Q: The target is UPF0342 protein FC84_GL001246 from Lapidilactobacillus.

Target sequence: MTVNIYDNANEMADALRQLPQFTALQAAFGKMKADPIAYGMYQQMQQIQGELQQKQMSGQEVTDEDVQQLRDLGDKLMKVDMMKDLMDREREMNSVMDEINGIVTKPITDLYRG

Starting nanobody, numbered sequentially rather than by an antibody scheme: QVQLVESGGGLVQPGGSLRLSCAASGRDFDLYFINWVRQPPGKGLEWVSGISGVVDYTVYADSVEGRFTIIRDNDKKMVYLQMTSLKTEDTAVYYCAKDPGFFGFGSFGLESEGQGTQVTVSS

Folding the sequences together gives this model.
Amino acid sequence: MTVNIYDNANEMADALRQLPQFTALQAAFGKMKADPIAYGMYQQMQQIQGELQQKQMSGQEVTDEDVQQLRDLGDKLMKVDMMKDLMDREREMNSVMDEINGIVTKPITDLYRG
Amino acid sequence: QVQLVESGGGLVQPGGSLRLSCAASGRDFDLYFINWVRQPPGKGLEWVSGISGVVDYTVYADSVEGRFTIIRDNDKKMVYLQMTSLKTEDTAVYYCAKDPGFFGFGSFGLESEGQGTQVTVSS
Repeated sequence: MTVNIYDNANEMADALRQLPQFTALQAAFGKMKADPIAYGMYQQMQQIQGELQQKQMSGQEVTDEDVQQLRDLGDKLMKVDMMKDLMDREREMNSVMDEINGIVTKPITDLYRG
Repeated sequence: QVQLVESGGGLVQPGGSLRLSCAASGRDFDLYFINWVRQPPGKGLEWVSGISGVVDYTVYADSVEGRFTIIRDNDKKMVYLQMTSLKTEDTAVYYCAKDPGFFGFGSFGLESEGQGTQVTVSS
């Protein structure tokens, strides 16, 4: 009889799909994706965010103009109530994921911290 | 990159108030989504609140909503957590931490490890 840790990880993923926080996030994301204007702005925001992260990883300075571009788009997105809802659901889901990560990593952190 | 240092903790009675400070140094502070998290005695980390650097957006855990207010001052490179109506269950070491993403969409994990600041609420 073999215990495969990846089977446990897959069972956790299945359990995650049933969480109220996940279901709420899924619904919020689906609602945003179904609105072509909101989804277009979300994709644009994702593109700009990726470009700025690439600048940071390559050691290039993120300029005031770069930040302003992100702020201008973010201001437009935040005027849409469904985007605020999506952010709230994402934060709630992130809280659950942080707790799970703490549980999963505890054997290792305990080993090094004593 | 940004470095974050917490301060302002202390001993306070239930019902009391306290304001925590998170002082930032380094580049790009305005860009980062900043969180307060806490670790109660003998327990794991618990997320408390977050604030965007780029948009007007704040968010709170249910357990603190209505009692805590997160405040950001980009000019001073500070984030604060104003705590009121404190309860014994708020006793914890409080940390501020940057989010790996800018708005927080699709982001996870906390990327800062300060020493934290102790808040003790004792009757």

All structures and outcomes here are computed, with no binder made or tested.

Binder D30 grazes target R71, and binder V54 packs against it. With D30R/V54L, would the complex be more or less stable?

A: More stable, by prediction, so this mutant becomes the template. R30 forms a salt bridge with target D64 and rests on V67, while L54 packs against target L70 and R71 and bonds to R71 through the backbone. The charge pair and added packing probably outweigh having R30 near the target's positive R71, though neither substitution can take sole credit.

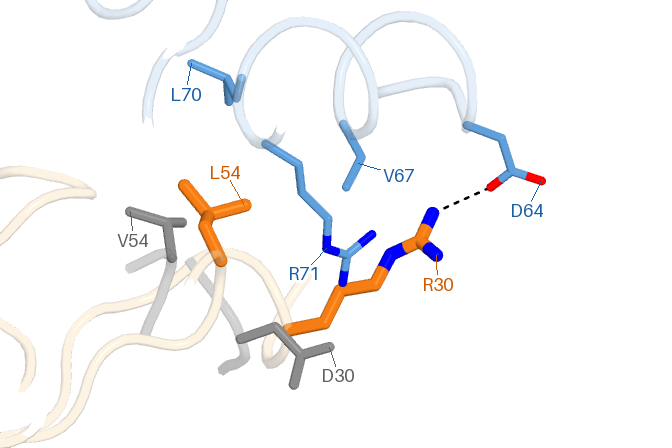
D30R/V54L beside target D64, V67, L70 and R71, with old side chains gray, new ones orange and target residues blue. Throughout, dashed lines are the polar contacts of just the one model drawn; the description keeps to bonds found in a majority of the models.

Q: Binder G109 skims target D98, and binder L110 makes a backbone hydrogen bond to it. Does binding survive G109K/L110Y intact?

A: Yes, predicted binding is about the same, and the template stays. K109 finds no steady partner, while Y110 packs and hydrogen-bonds with target D98. One link to that aspartate seems simply to replace another.

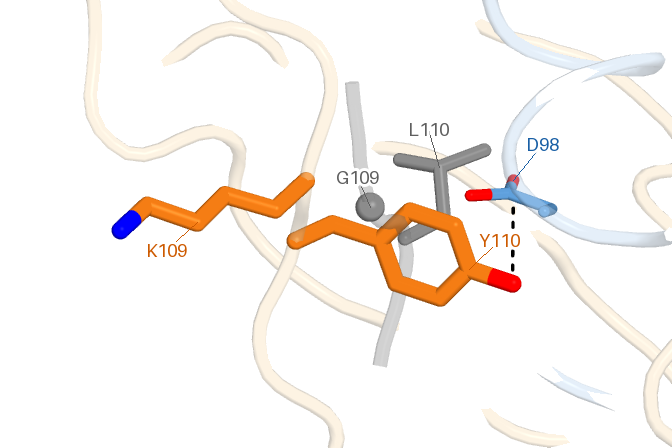
G109K/L110Y beside target D98.

Q: Binder R30 pairs with target D64, and binder L54 lies against target L70 and R71. Would R30E/L54V make the binder better?

A: Probably not; it looks worse in the model. E30 only brushes target R71, and V54 keeps both packing partners but loses the backbone bond. An acid cannot pair with target D64, which may explain part of the decline.

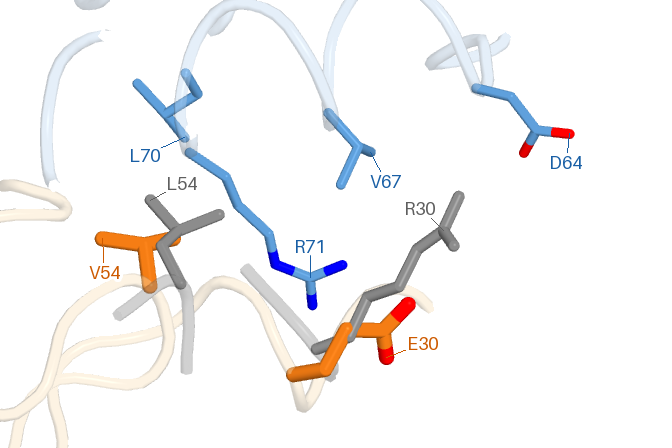
R30E/L54V with target D64, V67, L70 and R71.

Q: Binder F105 sits among target M45, M83, L86 and M87, and binder S107 has a backbone bond to target N94. Is F105W/S107Y likely to strengthen binding?

A: No, it is predicted to be neutral, so the template stands. W105 keeps target M83 and M87 but trades its other partners for Y42, L77 and E90. Y107 meets target M97 instead of N94. The larger side chains appear to exchange contacts without a net gain.

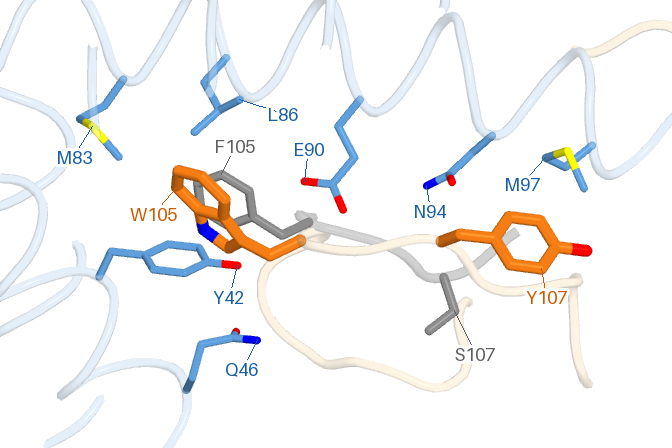
F105W/S107Y among target Y42, M83, L86, E90, N94 and M97.

Q: Binder F33 only just reaches target R91, while binder F105 occupies that methionine-rich patch. Would F33W/F105W make the complex more or less stable?

A: Far less stable, by prediction. The mutant has no reliable modelled pose, so contacts cannot explain why. Since W105 is tolerated alongside Y107, suspicion falls on W33 or on the two tryptophans together.

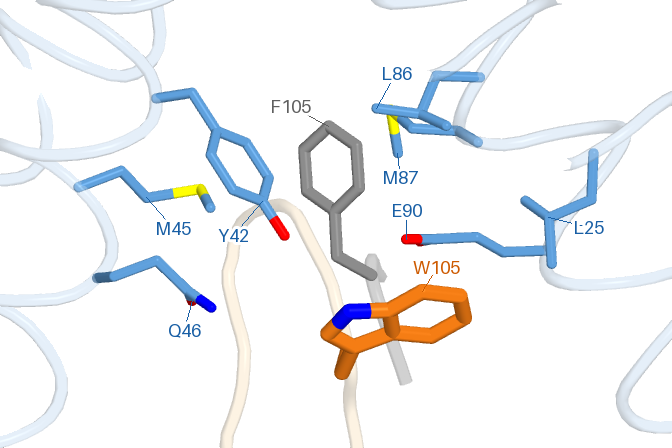
F105W laid onto the template's pose, near target Y42, M45, L86 and M87.

Q: Binder F108 rests against target N94 and M97. Does binding survive F108E intact?

A: No, it is predicted to weaken. E108 holds no steady contact, and the binder shifts, losing packing on target V67, D75 and M78 while gaining some elsewhere. The ring probably helps seat the binder on a surface poorly suited to a charged glutamate.

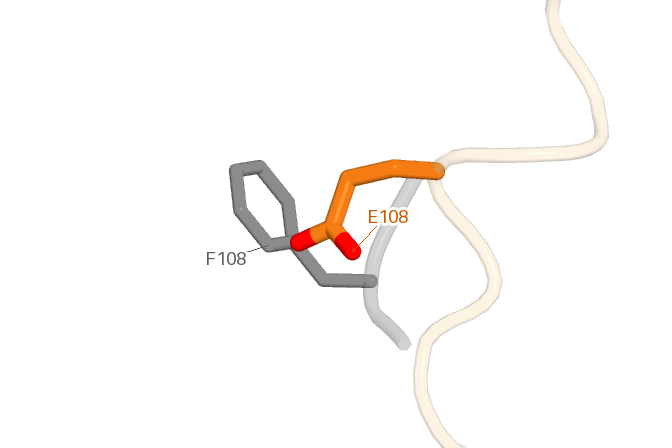
F108E with the template laid onto the mutant's pose, and no target residue near enough to draw.

Q: Binder G101 makes only glancing contact with target Q49 and Q53. Would G101N make the binder better?

A: Probably, yes: the predicted gain is large, and this becomes the template. N101 hydrogen-bonds to target Q49, and neighbouring binder P100 gains a backbone bond to the same glutamine. A short amide can both donate and accept hydrogen bonds, which likely suits this glutamine-lined helix.

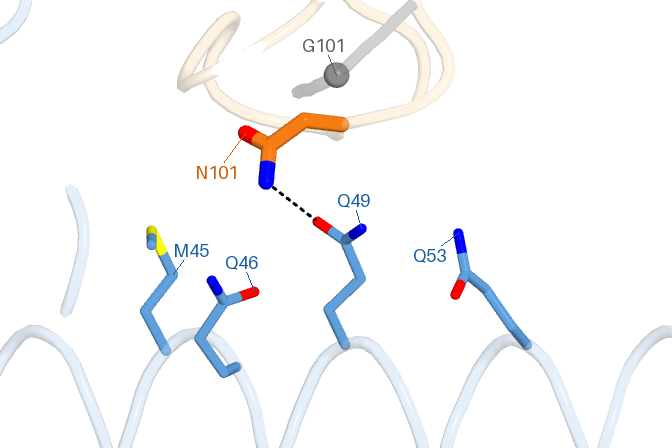
G101N beside target M45, Q46, Q49 and Q53.

Q: Binder R30 contacts target D64 and V67, and binder F33 grazes target R91. Is R30T/F33V likely to strengthen binding?

A: No, predicted binding weakens sharply. T30 merely brushes target R71, and V33 has no steady contact. The lost salt bridge is a likely cost, and removing the ring at 33 may also leave the binder's loops less well supported.

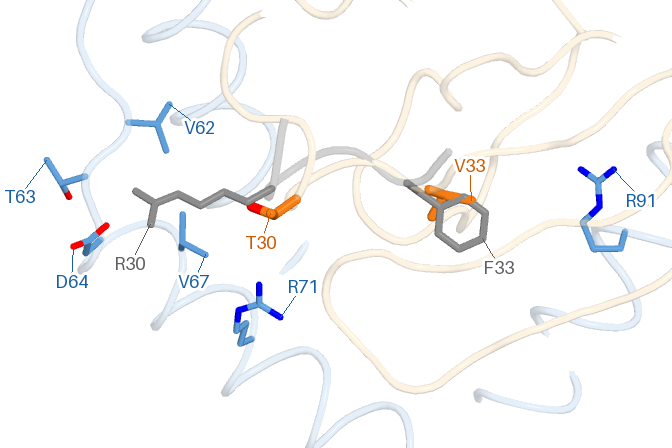
R30T/F33V with target D64, V67, R71 and R91.

Q: Binder N101 hydrogen-bonds to target Q49. If N101Y went in, would the complex be more or less stable?

A: Much less stable in the model. Y101 lies against target Q53, and the bonds from binder positions 100 and 101 to target Q49 disappear. Binder F102 also leaves target L70. Packing by a bulky ring seems a poor substitute for the amide's hydrogen bonding.

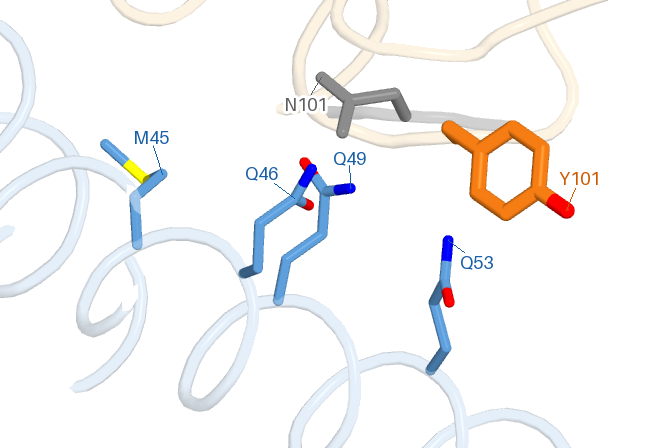
N101Y beside target M45, Q46, Q49 and Q53.

Q: Binder G104 scarcely reaches target M87 and R91. Does binding survive G104M intact?

A: No, it is expected to weaken. M104 does pack against both residues, but binder P100 and N101 lose their bonds to target Q49. Glycine may permit a loop shape that those bonds need, so filling the space costs more than it returns.

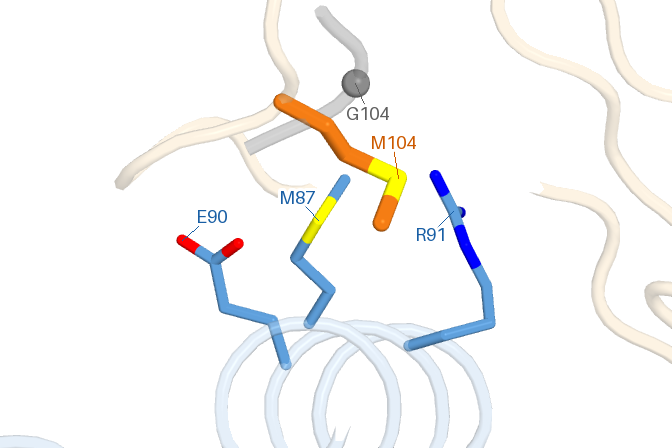
G104M near target M87, E90 and R91.

Q: Binder F33 skims target R91, and binder F108 now rests on target M93 and N94. Would F33A/F108I make the binder better?

A: Probably not; the prediction is far worse. A33 has no steady partner, I108 meets target M97 instead, and binder P100 loses its backbone bonds to target Q49 and Q53. One or both rings may help position the long binding loop.

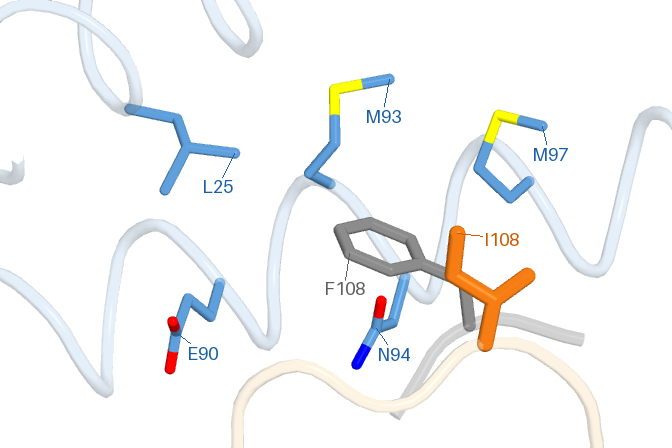
F108I among target L25, E90, M93, N94 and M97.

Q: Binder D28 bonds to target Q56 and touches V62, binder R30 pairs with target D64, and binder P100 has backbone bonds to target Q49 and Q53. Is D28L/R30V/P100R likely to strengthen binding?

A: No, a large loss is predicted. L28 keeps only target V62, V30 forms no salt bridge, and R100 retains just the bond to target Q53. Losing three polar links probably accounts for this, though their shares cannot be separated.

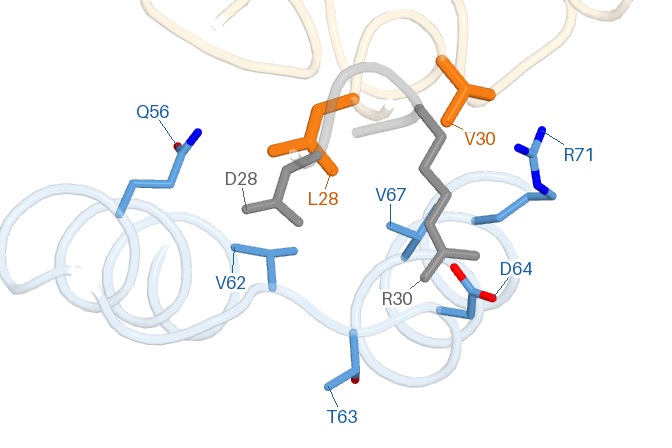
D28L/R30V with target Q56, V62, D64, V67 and R71.

Q: Binder N101 bonds to target Q49, and binder F103 lies across target M45, L70 and G74. With N101F/F103V, would the complex be more or less stable?

A: Far less stable, as computed. F101 rests on target Q53 without the hydrogen bond, just as tyrosine does, and V103 only grazes target Q49 and M87. The ring at 101 could be enough to explain this, though valine may also be too short at 103.

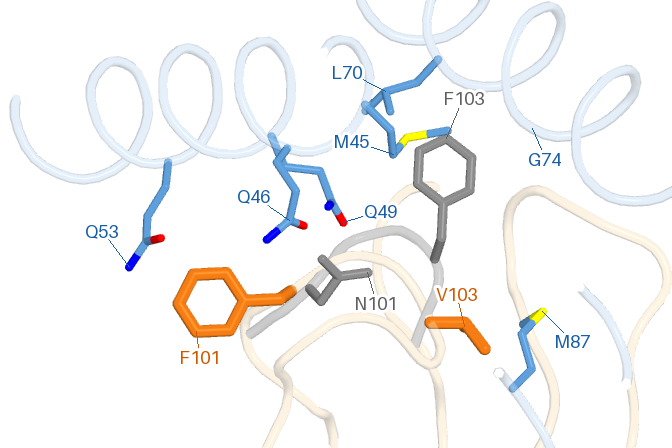
N101F/F103V among target M45, Q49, Q53, L70, G74 and M87.

Q: Binder F103 covers target M45, L70 and G74, binder L110 touches target D98, and binder E111 has no steady partner. Does binding survive F103L/L110H/E111D intact?

A: Yes, and it is predicted to improve, making this the template. L103 keeps target M45 and G74, H110 hydrogen-bonds to target N94 and D98, and D111 remains unengaged. Binder F105 also gains target Y42. Histidine's two bonds are a plausible source of the gain, but no mutant isolates them.

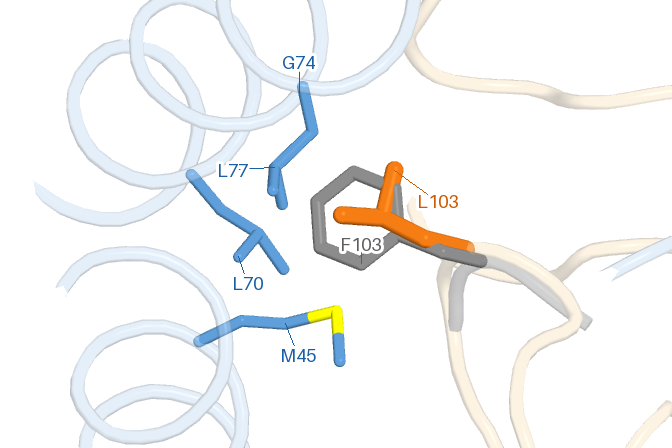
F103L beside target M45, L70, G74 and L77.

Q: Binder D28 bonds to target Q56 and touches V62, while binder F33 brushes target R91. Would D28P/F33W make the binder better?

A: Probably not; it looks far worse in the model. P28 touches both partners without a hydrogen bond, W33 reaches target M87, and binder H110 loses its bond to target D98. Both mutants carrying W33 fare badly, suggesting excess bulk there, although proline may contribute here.

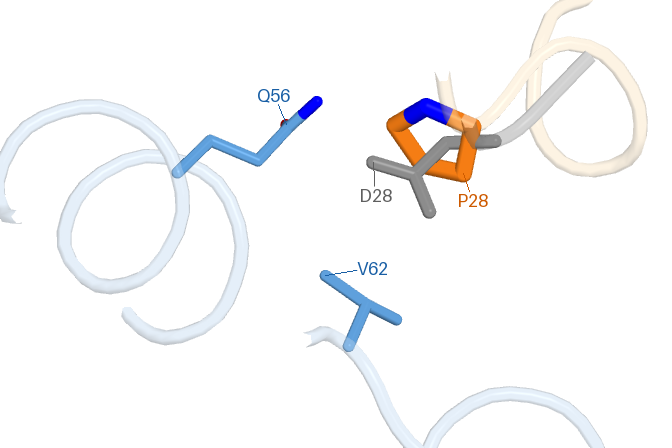
D28P beside target Q56 and V62.

Q: Binder L54 contacts target L70 and R71, and binder F105 nestles among target Y42, M45, M78, M83 and M87. Is L54Y/F105I likely to strengthen binding?

A: No, predicted binding is much weaker. Y54 keeps its partners, but I105 retains only target M87. That points to isoleucine failing to fill a patch that a broad aromatic ring can span, though Y54 cannot be ruled out.

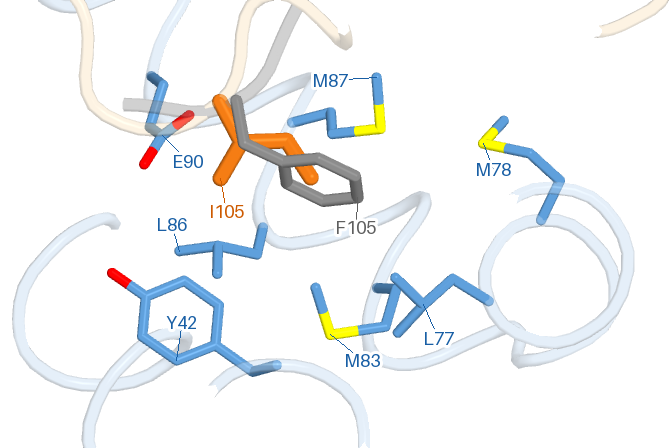
F105I among target Y42, M78, M83, L86 and M87.

Q: Binder N101 now hydrogen-bonds to target Q46 and Q49. If N101D went in, would the complex be more or less stable?

A: Much less stable, by prediction. D101 still touches target Q49 but makes neither bond. Aspartate is nearly the same size as asparagine, so the likely cause is the loss of the amide donor, the added charge, or both.

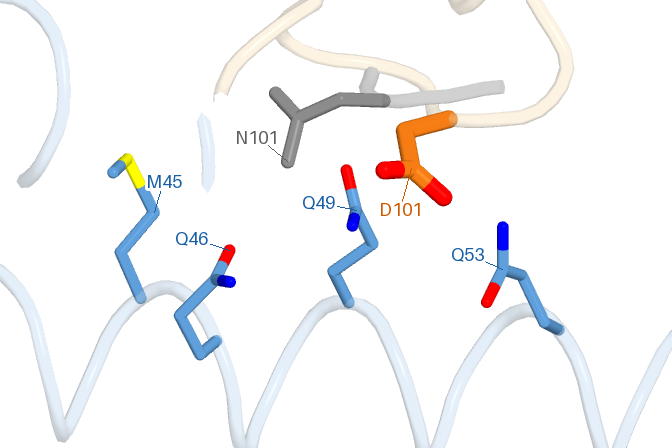
N101D beside target M45, Q46, Q49 and Q53.

Q: Which design comes out best overall?

A: The template carrying D30R/V54L/G101N/F103L/L110H/E111D, which is predicted to bind far better than the start and has a confidently modelled interface.

Its sequence: QVQLVESGGGLVQPGGSLRLSCAASGRDFRLYFINWVRQPPGKGLEWVSGISGLVDYTVYADSVEGRFTIIRDNDKKMVYLQMTSLKTEDTAVYYCAKDPNFLGFGSFGHDSEGQGTQVTVSS

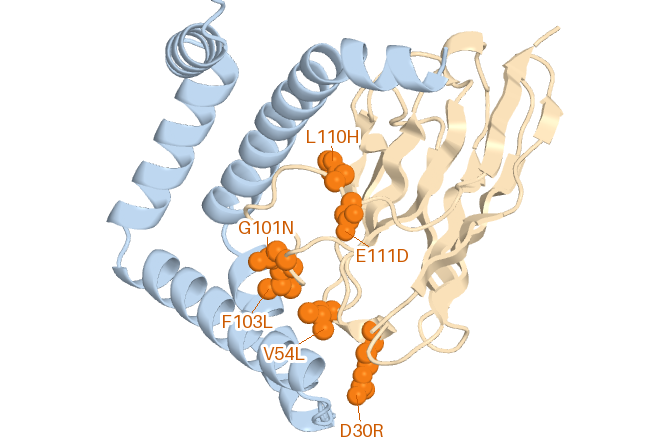
The whole final complex, with the target pale blue, the binder pale orange and side chains that differ from the start as orange spheres.

Q: What does this target want from a binder?

A: The predictions favor a long loop that combines precise hydrogen bonds with hydrophobic packing. The clearest preference is asparagine at binder 101, facing target Q46 and Q49, with binder P100 supplying backbone bonds and glycine kept at 104. Binder F102 and L103 cover target L52, L70, M45 and G74. An aromatic ring at binder 105 fills the methionine-rich patch, and phenylalanine at 108 lies against target M93 and N94.

Around that loop, the favored binder has D28 bonding to target Q56, R30 pairing with target D64, L54 against target L70, and H110 bridging target N94 and D98. These preferences are less certain because they come from combined substitutions.

The predictions argue against aromatic rings or aspartate at binder 101, methionine at 104 and glutamate at 108. Mutants that replace binder F33 or R30, or put valine at 103 or isoleucine at 105, also fare poorly, though always alongside other changes. Extra packing is generally disfavored when it costs the hydrogen bonds to target Q49.